# Designing a minibinder against RcdA

The target is RcdA, the regulator of CtrA degradation from Alphaproteobacteria.

Target sequence: MPETTAFSPAWRADVIQDFARSELFERTFQEGMELVEETAAYLDGAGRQESKLLSRNAALAYASESMRLTTRLMQVASWLLVQRAVREGDMPPAAACEDRYRLSEEYAREHEEAIEDLPSPLLLLLDRAERLYERVRHLDRRMYVEGATAQPHNPVLSHLDRLKTAFGA

Starting binder: MFIQKILRLFVRLLRKVLSSGNKKKLEKFLETADIFKEIFEIIKDKGSFKEVEKMEEEIEEIED

Predicted starting complex, target first:
Amino acid sequence: MPETTAFSPAWRADVIQDFARSELFERTFQEGMELVEETAAYLDGAGRQESKLLSRNAALAYASESMRLTTRLMQVASWLLVQRAVREGDMPPAAACEDRYRLSEEYAREHEEAIEDLPSPLLLLLDRAERLYERVRHLDRRMYVEGATAQPHNPVLSHLDRLKTAFGA
Amino acid sequence: MFIQKILRLFVRLLRKVLSSGNKKKLEKFLETADIFKEIFEIIKDKGSFKEVEKMEEEIEEIED
Repeated sequence: MPETTAFSPAWRADVIQDFARSELFERTFQEGMELVEETAAYLDGAGRQESKLLSRNAALAYASESMRLTTRLMQVASWLLVQRAVREGDMPPAAACEDRYRLSEEYAREHEEAIEDLPSPLLLLLDRAERLYERVRHLDRRMYVEGATAQPHNPVLSHLDRLKTAFGA
Repeated sequence: MFIQKILRLFVRLLRKVLSSGNKKKLEKFLETADIFKEIFEIIKDKGSFKEVEKMEEEIEEIED
């Protein structure tokens, strides 16, 4: 009998395991850990001093963008650690498929404030974090979302169920 | 500033998971990240410093 990969946790488990052992994952993992370390060093060091010199509006933008940066890094690091846990046998691949492990921020928050007033090192970290987040989100979609949406007919009901759960409607 | 405290704690927990990598430490890390995400959403939506102060106390309890 032909089997669709969207129905079989075993096939998805194989894809997840293969990725977790890949060179692509290892490079992405290292890039993520380096970015977390650099961001922490900046925000606790030079960024702290530079933020004290900002105008009121720039300081508000600094706080907002720092929170956004930190949120993206926490999401990326959490995702990477889940994949590593699968590789190491600490988490079954089926557990990694749970909705709580998806990159749940569906909107890139538009920063329409005057970002040119922010310190250049922060802007560089923001750019790196956005690029890494998009790469990880792409991988997450390839491994966990597109496989699910490749199921046979009636994907609308599946999406409605997810939305109803998230919104409580 | 409390954002630096959050990130510093996050990095500390990350290092613990990287060094010993057991399920308990991973679960604590994931739960803490969820708490930080919720804190940031509240600040963004409400802008309440009183709520931030309460969450700062919870963050300090997580540190040990």

Every structure here is computed, and every effect on binding is judged from those models rather than measured.

## The face of helix 1

We begin by changing the binder's arginine 8 to aspartate and valine 17 to tryptophan. This mutant is expected to bind far less well than the template, our best design so far, which for now is the starting binder. Arg8 forms a salt bridge with the target's Asp44, and Val17 rests against its Leu81. The mutant cannot be placed reliably, perhaps because one acid now faces another, or because tryptophan is too bulky.

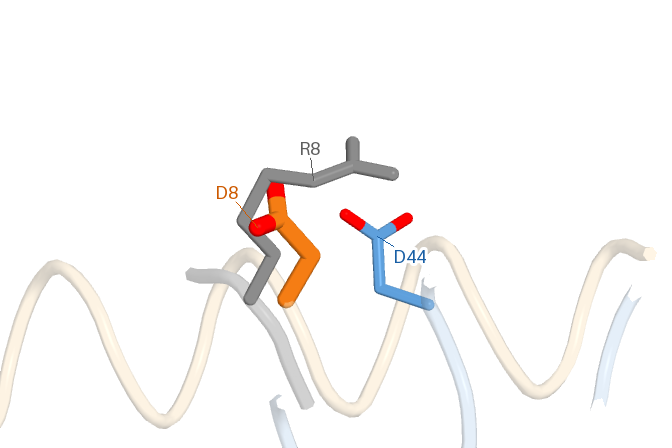
Arginine 8 to aspartate beside the target's Asp44, with the old side chain gray, the new one orange and target residues blue. These views use one predicted model apiece and draw its polar contacts as dashes; the discussion ignores those that don't recur across predictions.

Next come valine 17 to tyrosine and leucine 18 to tryptophan. Our model estimates that the pair diminishes binding. Trp18 keeps leucine's contacts with the target's Phe29 and Met33, adds Gly32, and makes a backbone hydrogen bond to Arg84, as Val17 did before. Tyr17, however, only grazes Leu81 and Arg84. Two large rings side by side may fit this patch poorly.

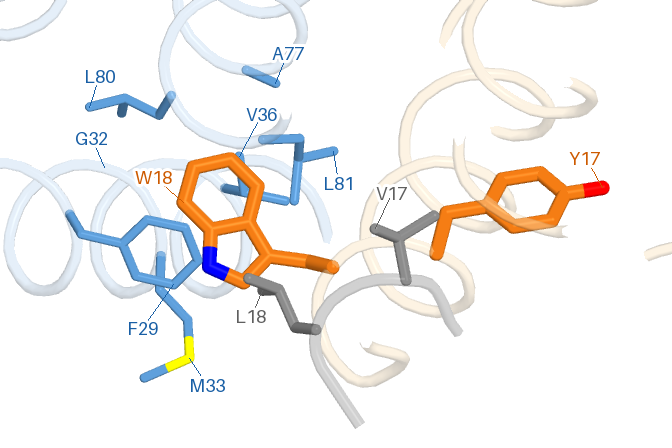
Valine 17 to tyrosine and leucine 18 to tryptophan near the target's Phe29, Met33 and Leu81, with the old binder laid onto the new pose.

The phenylalanine 10 to leucine form is predicted to perform worse than the template. Phe10 lies against the target's Val36, Met74 and Ala77, and with leucine there the model finds no dependable arrangement. Both residues are hydrophobic, so the ring's size and shape probably matter.

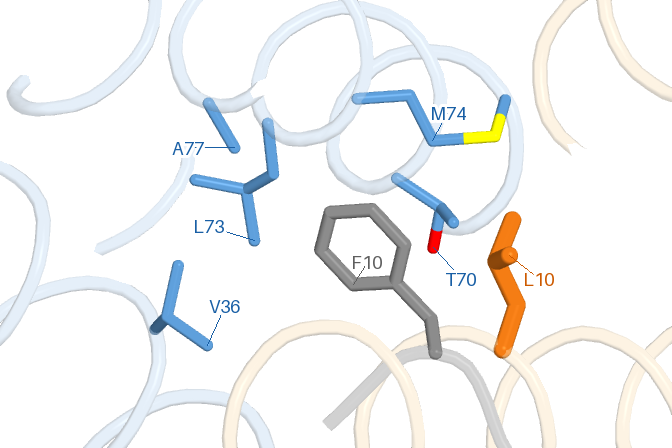
Phenylalanine 10 to leucine among the target's Val36, Met74 and Ala77.

## Around the target's Met67 and Thr71

Given lysine 37 to threonine, in helix 2, the mutant is expected to roughly equal the template. Lysine only brushes the target's Met74 and Gln75, and threonine is just as loosely engaged with these and Thr71. There seems little to gain or lose, and we keep lysine.

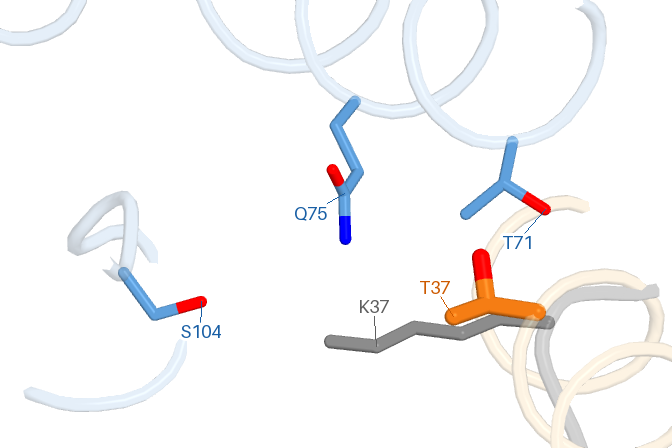
Lysine 37 to threonine near the target's Thr71 and Gln75.

Now take isoleucine 3 to valine, which our model estimates boosts binding. Valine, one carbon smaller, gives up the target's Ala63 but stays against Ser66 and Met67. Farther off, the binder's Asp34 gains a salt bridge to the target's Arg100. The smaller side chain may let the binder settle more comfortably, and this mutant becomes the template.

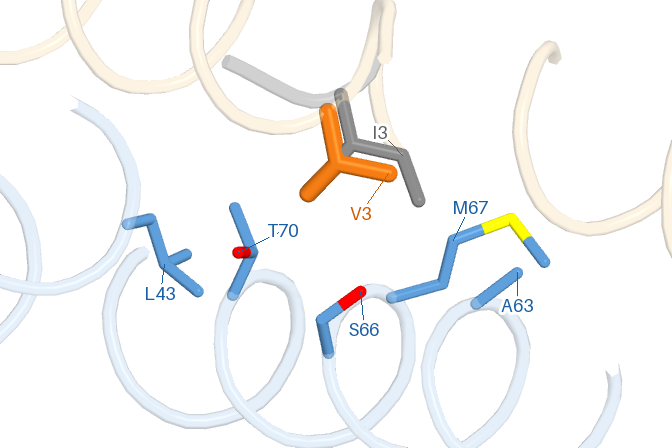
Isoleucine 3 to valine beside the target's Ala63, Ser66 and Met67.

## Along helix 1 and across to helix 2

With arginine 15 to serine and leucine 18 to phenylalanine, predicted binding is far worse than the template's, and no trustworthy complex emerges. Arg15 pairs with the target's Glu37, a salt bridge that short, neutral serine cannot make. Leu18 covers the target's Phe29 and Met33, where a rigid ring might sit differently. We cannot separate the two effects.

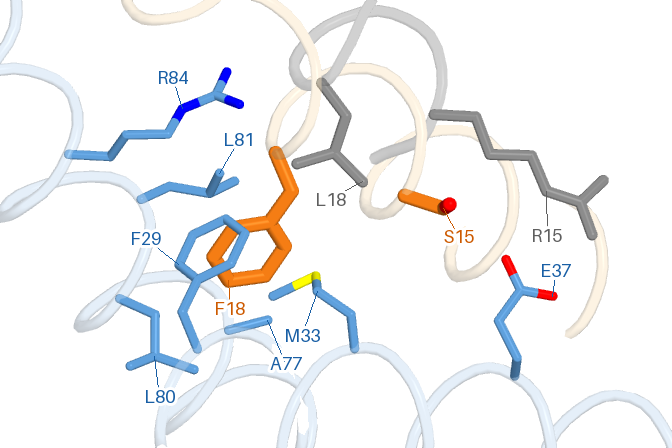
Arginine 15 to serine and leucine 18 to phenylalanine near the target's Glu37, Phe29 and Met33, with the mutant laid onto the earlier pose.

Given methionine 1 to aspartate and phenylalanine 10 to valine, the mutant is expected to fall far short of the template. Its placement is again uncertain. Met1 has only a glancing contact with the target's Arg48, whereas Phe10 fills the space by Val36, Met74 and Ala77. Since leucine also fared poorly there, losing the ring is the likelier cause, though the new acid may contribute.

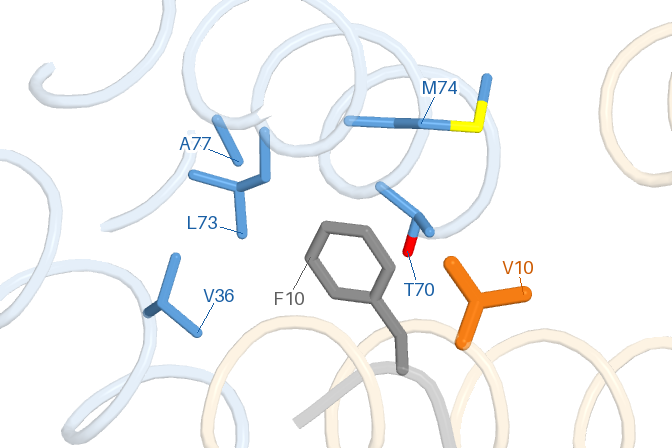
Phenylalanine 10 to valine among the target's Val36, Met74 and Ala77.

For glutamine 4 to arginine with leucine 18 to tyrosine, our model estimates little change in binding, so the template stays. Arg4 retains glutamine's contacts with the target's Leu43, Asp44 and Arg48. It adds a salt bridge to Asp44 but brings positive charge close to Arg48, and these may cancel. Tyr18 still covers the target's Phe29 and Met33, with a backbone hydrogen bond to Arg84, so a ring can apparently fit at position 18.

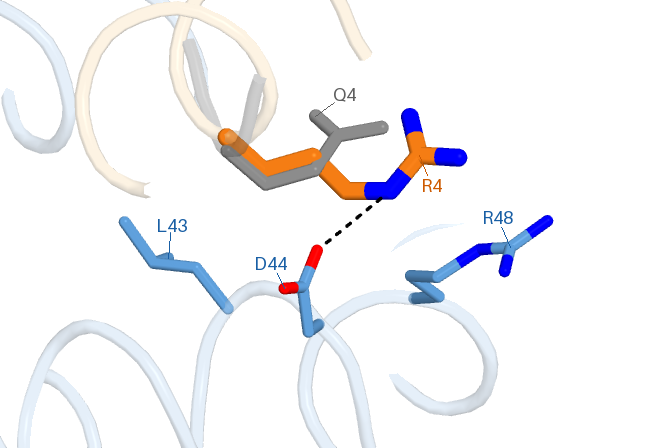
Glutamine 4 to arginine beside the target's Leu43, Asp44 and Arg48.

The form carrying glutamine 4 to tyrosine and phenylalanine 36 to aspartate is predicted to perform far worse than the template. The model cannot settle on a binding position. Phe36, in helix 2, leans on the target's Met74, and a charge would be costly against that greasy side chain. Tyrosine may also be awkward where flexible glutamine lies among the target's Leu43, Asp44 and Arg48.

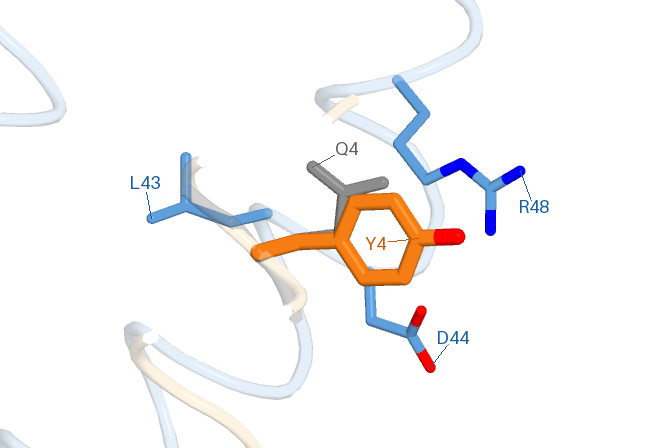
Glutamine 4 to tyrosine beside the target's Leu43, Asp44 and Arg48.

Given leucine 14 to methionine and phenylalanine 40 to leucine, the mutant is expected to surpass the template. Met14 keeps the target's Met33 and Val36 but releases Leu81, which the binder's Leu18 now reaches, along with Arg84. Leu40 keeps the target's Met67 and Thr70 while giving up Met74. Both positions remain hydrophobic, and the gain may reflect a better overall fit. We cannot credit either mutation alone, and both go forward.

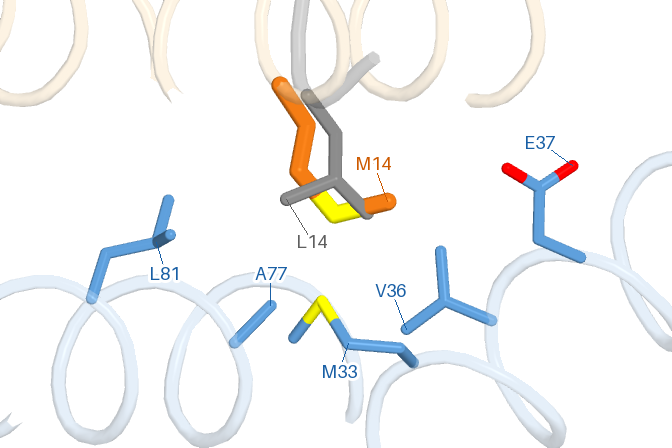
Leucine 14 to methionine near the target's Met33, Val36 and Leu81.

## The side facing the target's Arg100 and Tyr101

We turn to glutamate 27 to aspartate and aspartate 64 to asparagine, which our model estimates strengthen binding. The shorter Asp27 preserves the salt bridge to the target's Arg100 and adds a hydrogen bond to Tyr101, as does the binder's Lys23. Meanwhile Phe10 and Met14 lose the target's Val36, and Met14 picks up Leu81. Position 64 has no lasting target contact in either form, so the new hydrogen bonds are the more plausible explanation. Both mutations join the template.

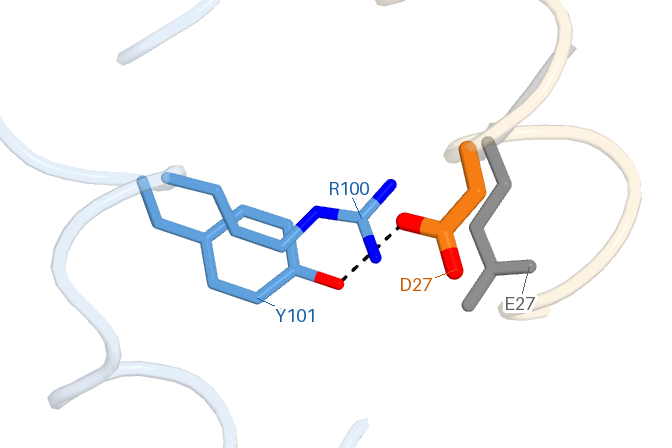
Glutamate 27 to aspartate beside the target's Arg100 and Tyr101.

The leucine 30 to isoleucine form is predicted to bind on a par with the template. Leucine touches the target's Ser78 and Tyr101, while isoleucine keeps only Tyr101. This site seems to tolerate the change in branching, and we stay with leucine.

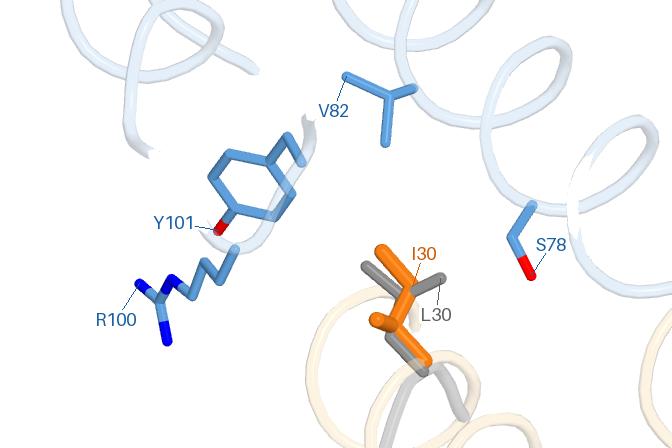
Leucine 30 to isoleucine near the target's Ser78 and Tyr101.

Given lysine 23 to arginine and phenylalanine 49 to glutamate, the mutant is expected to bind about as well as the template. Arginine does what lysine did, lying along the target's Met91 and hydrogen bonding to Tyr101, presumably because both are long with a polar tip. Position 49, in helix 3, stays clear of the target. Neither mutation is kept.

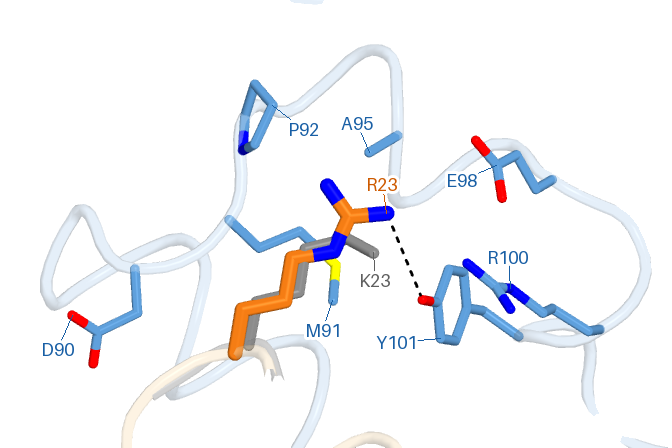
Lysine 23 to arginine near the target's Met91 and Tyr101.

## The middle of helix 1

Our model estimates that leucine 7 to threonine sharply diminishes binding. Leu7 spans the target's Thr39, Ala40 and Thr70, but the smaller, more polar threonine reaches only Thr70. The binder shifts, and its Gln4 loses the target's Leu43 and Asp44. Leucine may therefore help set the position of the whole helix.

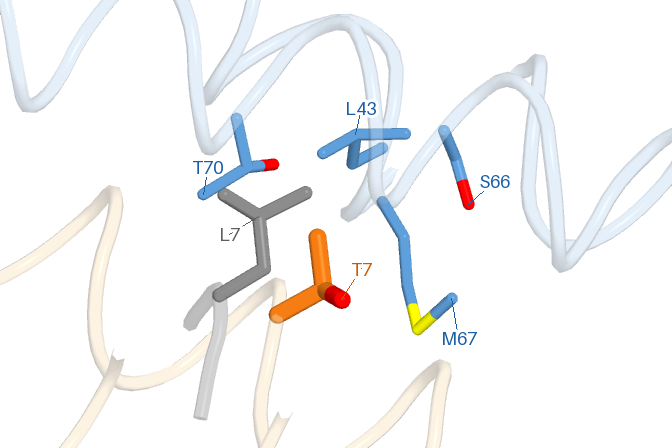
Leucine 7 to threonine near the target's Leu43, Met67 and Thr70, with the old binder laid onto the new pose.

With leucine 7 to isoleucine and valine 11 to isoleucine, predicted binding is far below the template's. The binder moves, carrying Ile7 over to the target's Ser66 and Met67. Ile11, replacing a valine that hardly met the target, takes over Leu7's place at Thr39, Ala40 and Thr70. The helix appears to have slid out of register, and either mutation could be responsible.

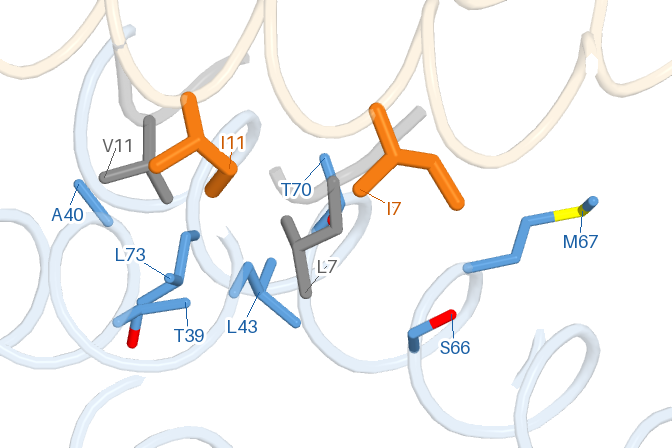
Leucine 7 and valine 11 to isoleucine near the target's Thr39, Ala40, Met67 and Thr70, with the old binder laid onto the new pose.

Given leucine 7 to phenylalanine and leucine 26 to arginine, the mutant is expected to fall well short of the template. Phe7 keeps leucine's partners and adds the target's Val36, Leu73 and Met74. Arg26 leaves the target's Leu81 and Val82 for a salt bridge with Asp90. The binder shifts, and its Met14 and Leu18 also lose Leu81. The added contacts probably fail to repay the uncovering of that hydrophobic patch.

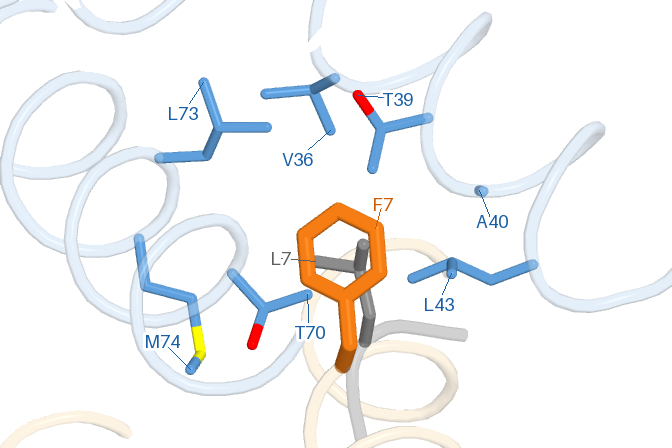
Leucine 7 to phenylalanine among the target's Val36, Thr39, Ala40, Thr70 and Met74.

For methionine 14 to glutamine, our model estimates a large loss of binding and offers no credible placement. Met14 sits between the target's Met33 and Leu81. Glutamine is similar in length, so the likely trouble is a polar amide in a site that accepts leucine and methionine.

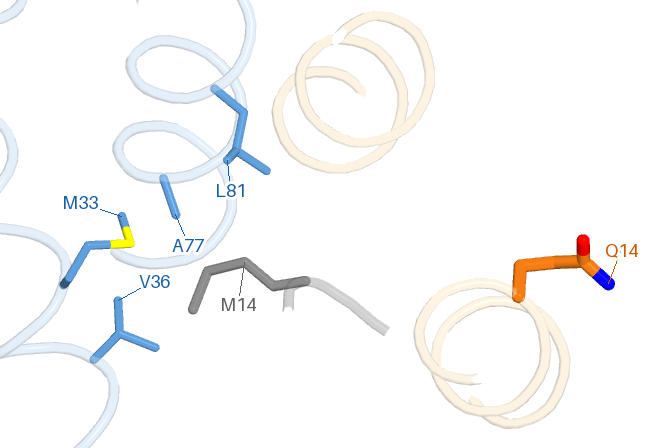
Methionine 14 to glutamine near the target's Met33 and Leu81, with the mutant laid onto the earlier pose.

## Along helix 2

The form with aspartate 27 to proline and lysine 37 to arginine is predicted to perform worse than the template. Arg37 keeps lysine's contact with the target's Thr71 and adds Gln75. Pro27 forfeits both the salt bridge to Arg100 and the hydrogen bond to Tyr101, and it may strain the helix. Position 27 is the stronger suspect, though the pairing leaves that open.

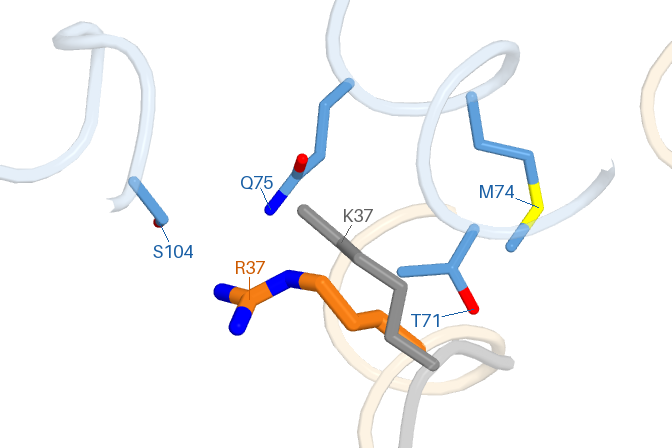
Lysine 37 to arginine near the target's Thr71 and Gln75.

## The interface as a whole

The best design carries isoleucine 3 to valine, leucine 14 to methionine, glutamate 27 to aspartate, phenylalanine 40 to leucine and aspartate 64 to asparagine. It is predicted to bind far better than the starting binder, with a confidently modelled interface.

Final binder: MFVQKILRLFVRLMRKVLSSGNKKKLDKFLETADIFKEILEIIKDKGSFKEVEKMEEEIEEIEN

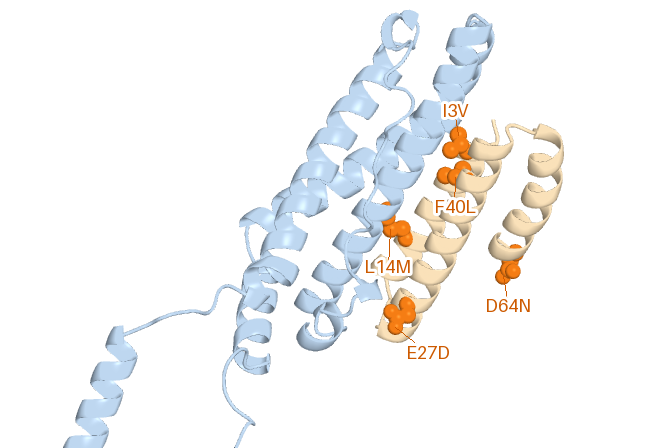
The final complex, with the target pale blue, the binder pale orange and the side chains that differ from the start as orange spheres.

So what does RcdA want? The predictions favor a well-fitted hydrophobic stripe along the binder's helix 1: a small valine at 3, leucine at 7, phenylalanine at 10 and methionine at 14. Leu18 and Leu26 help cover the target's Leu81, while Phe36 and Leu40 meet its Met74 and Met67.

Around that core, the predictions favor complementary polar groups. The binder's Arg8 and Arg15 pair with the target's Asp44 and Glu37, though neither was tested alone. Aspartate at 27 engages the target's Arg100 and Tyr101, helped by lysine or arginine at 23. Positions 30 and 37 allow some variation.

The models argue against shrinking Phe10, replacing Leu7, or putting polar or charged groups into the hydrophobic core. Above all, they favor side chains that keep the helices seated over ones that add contacts by displacing them.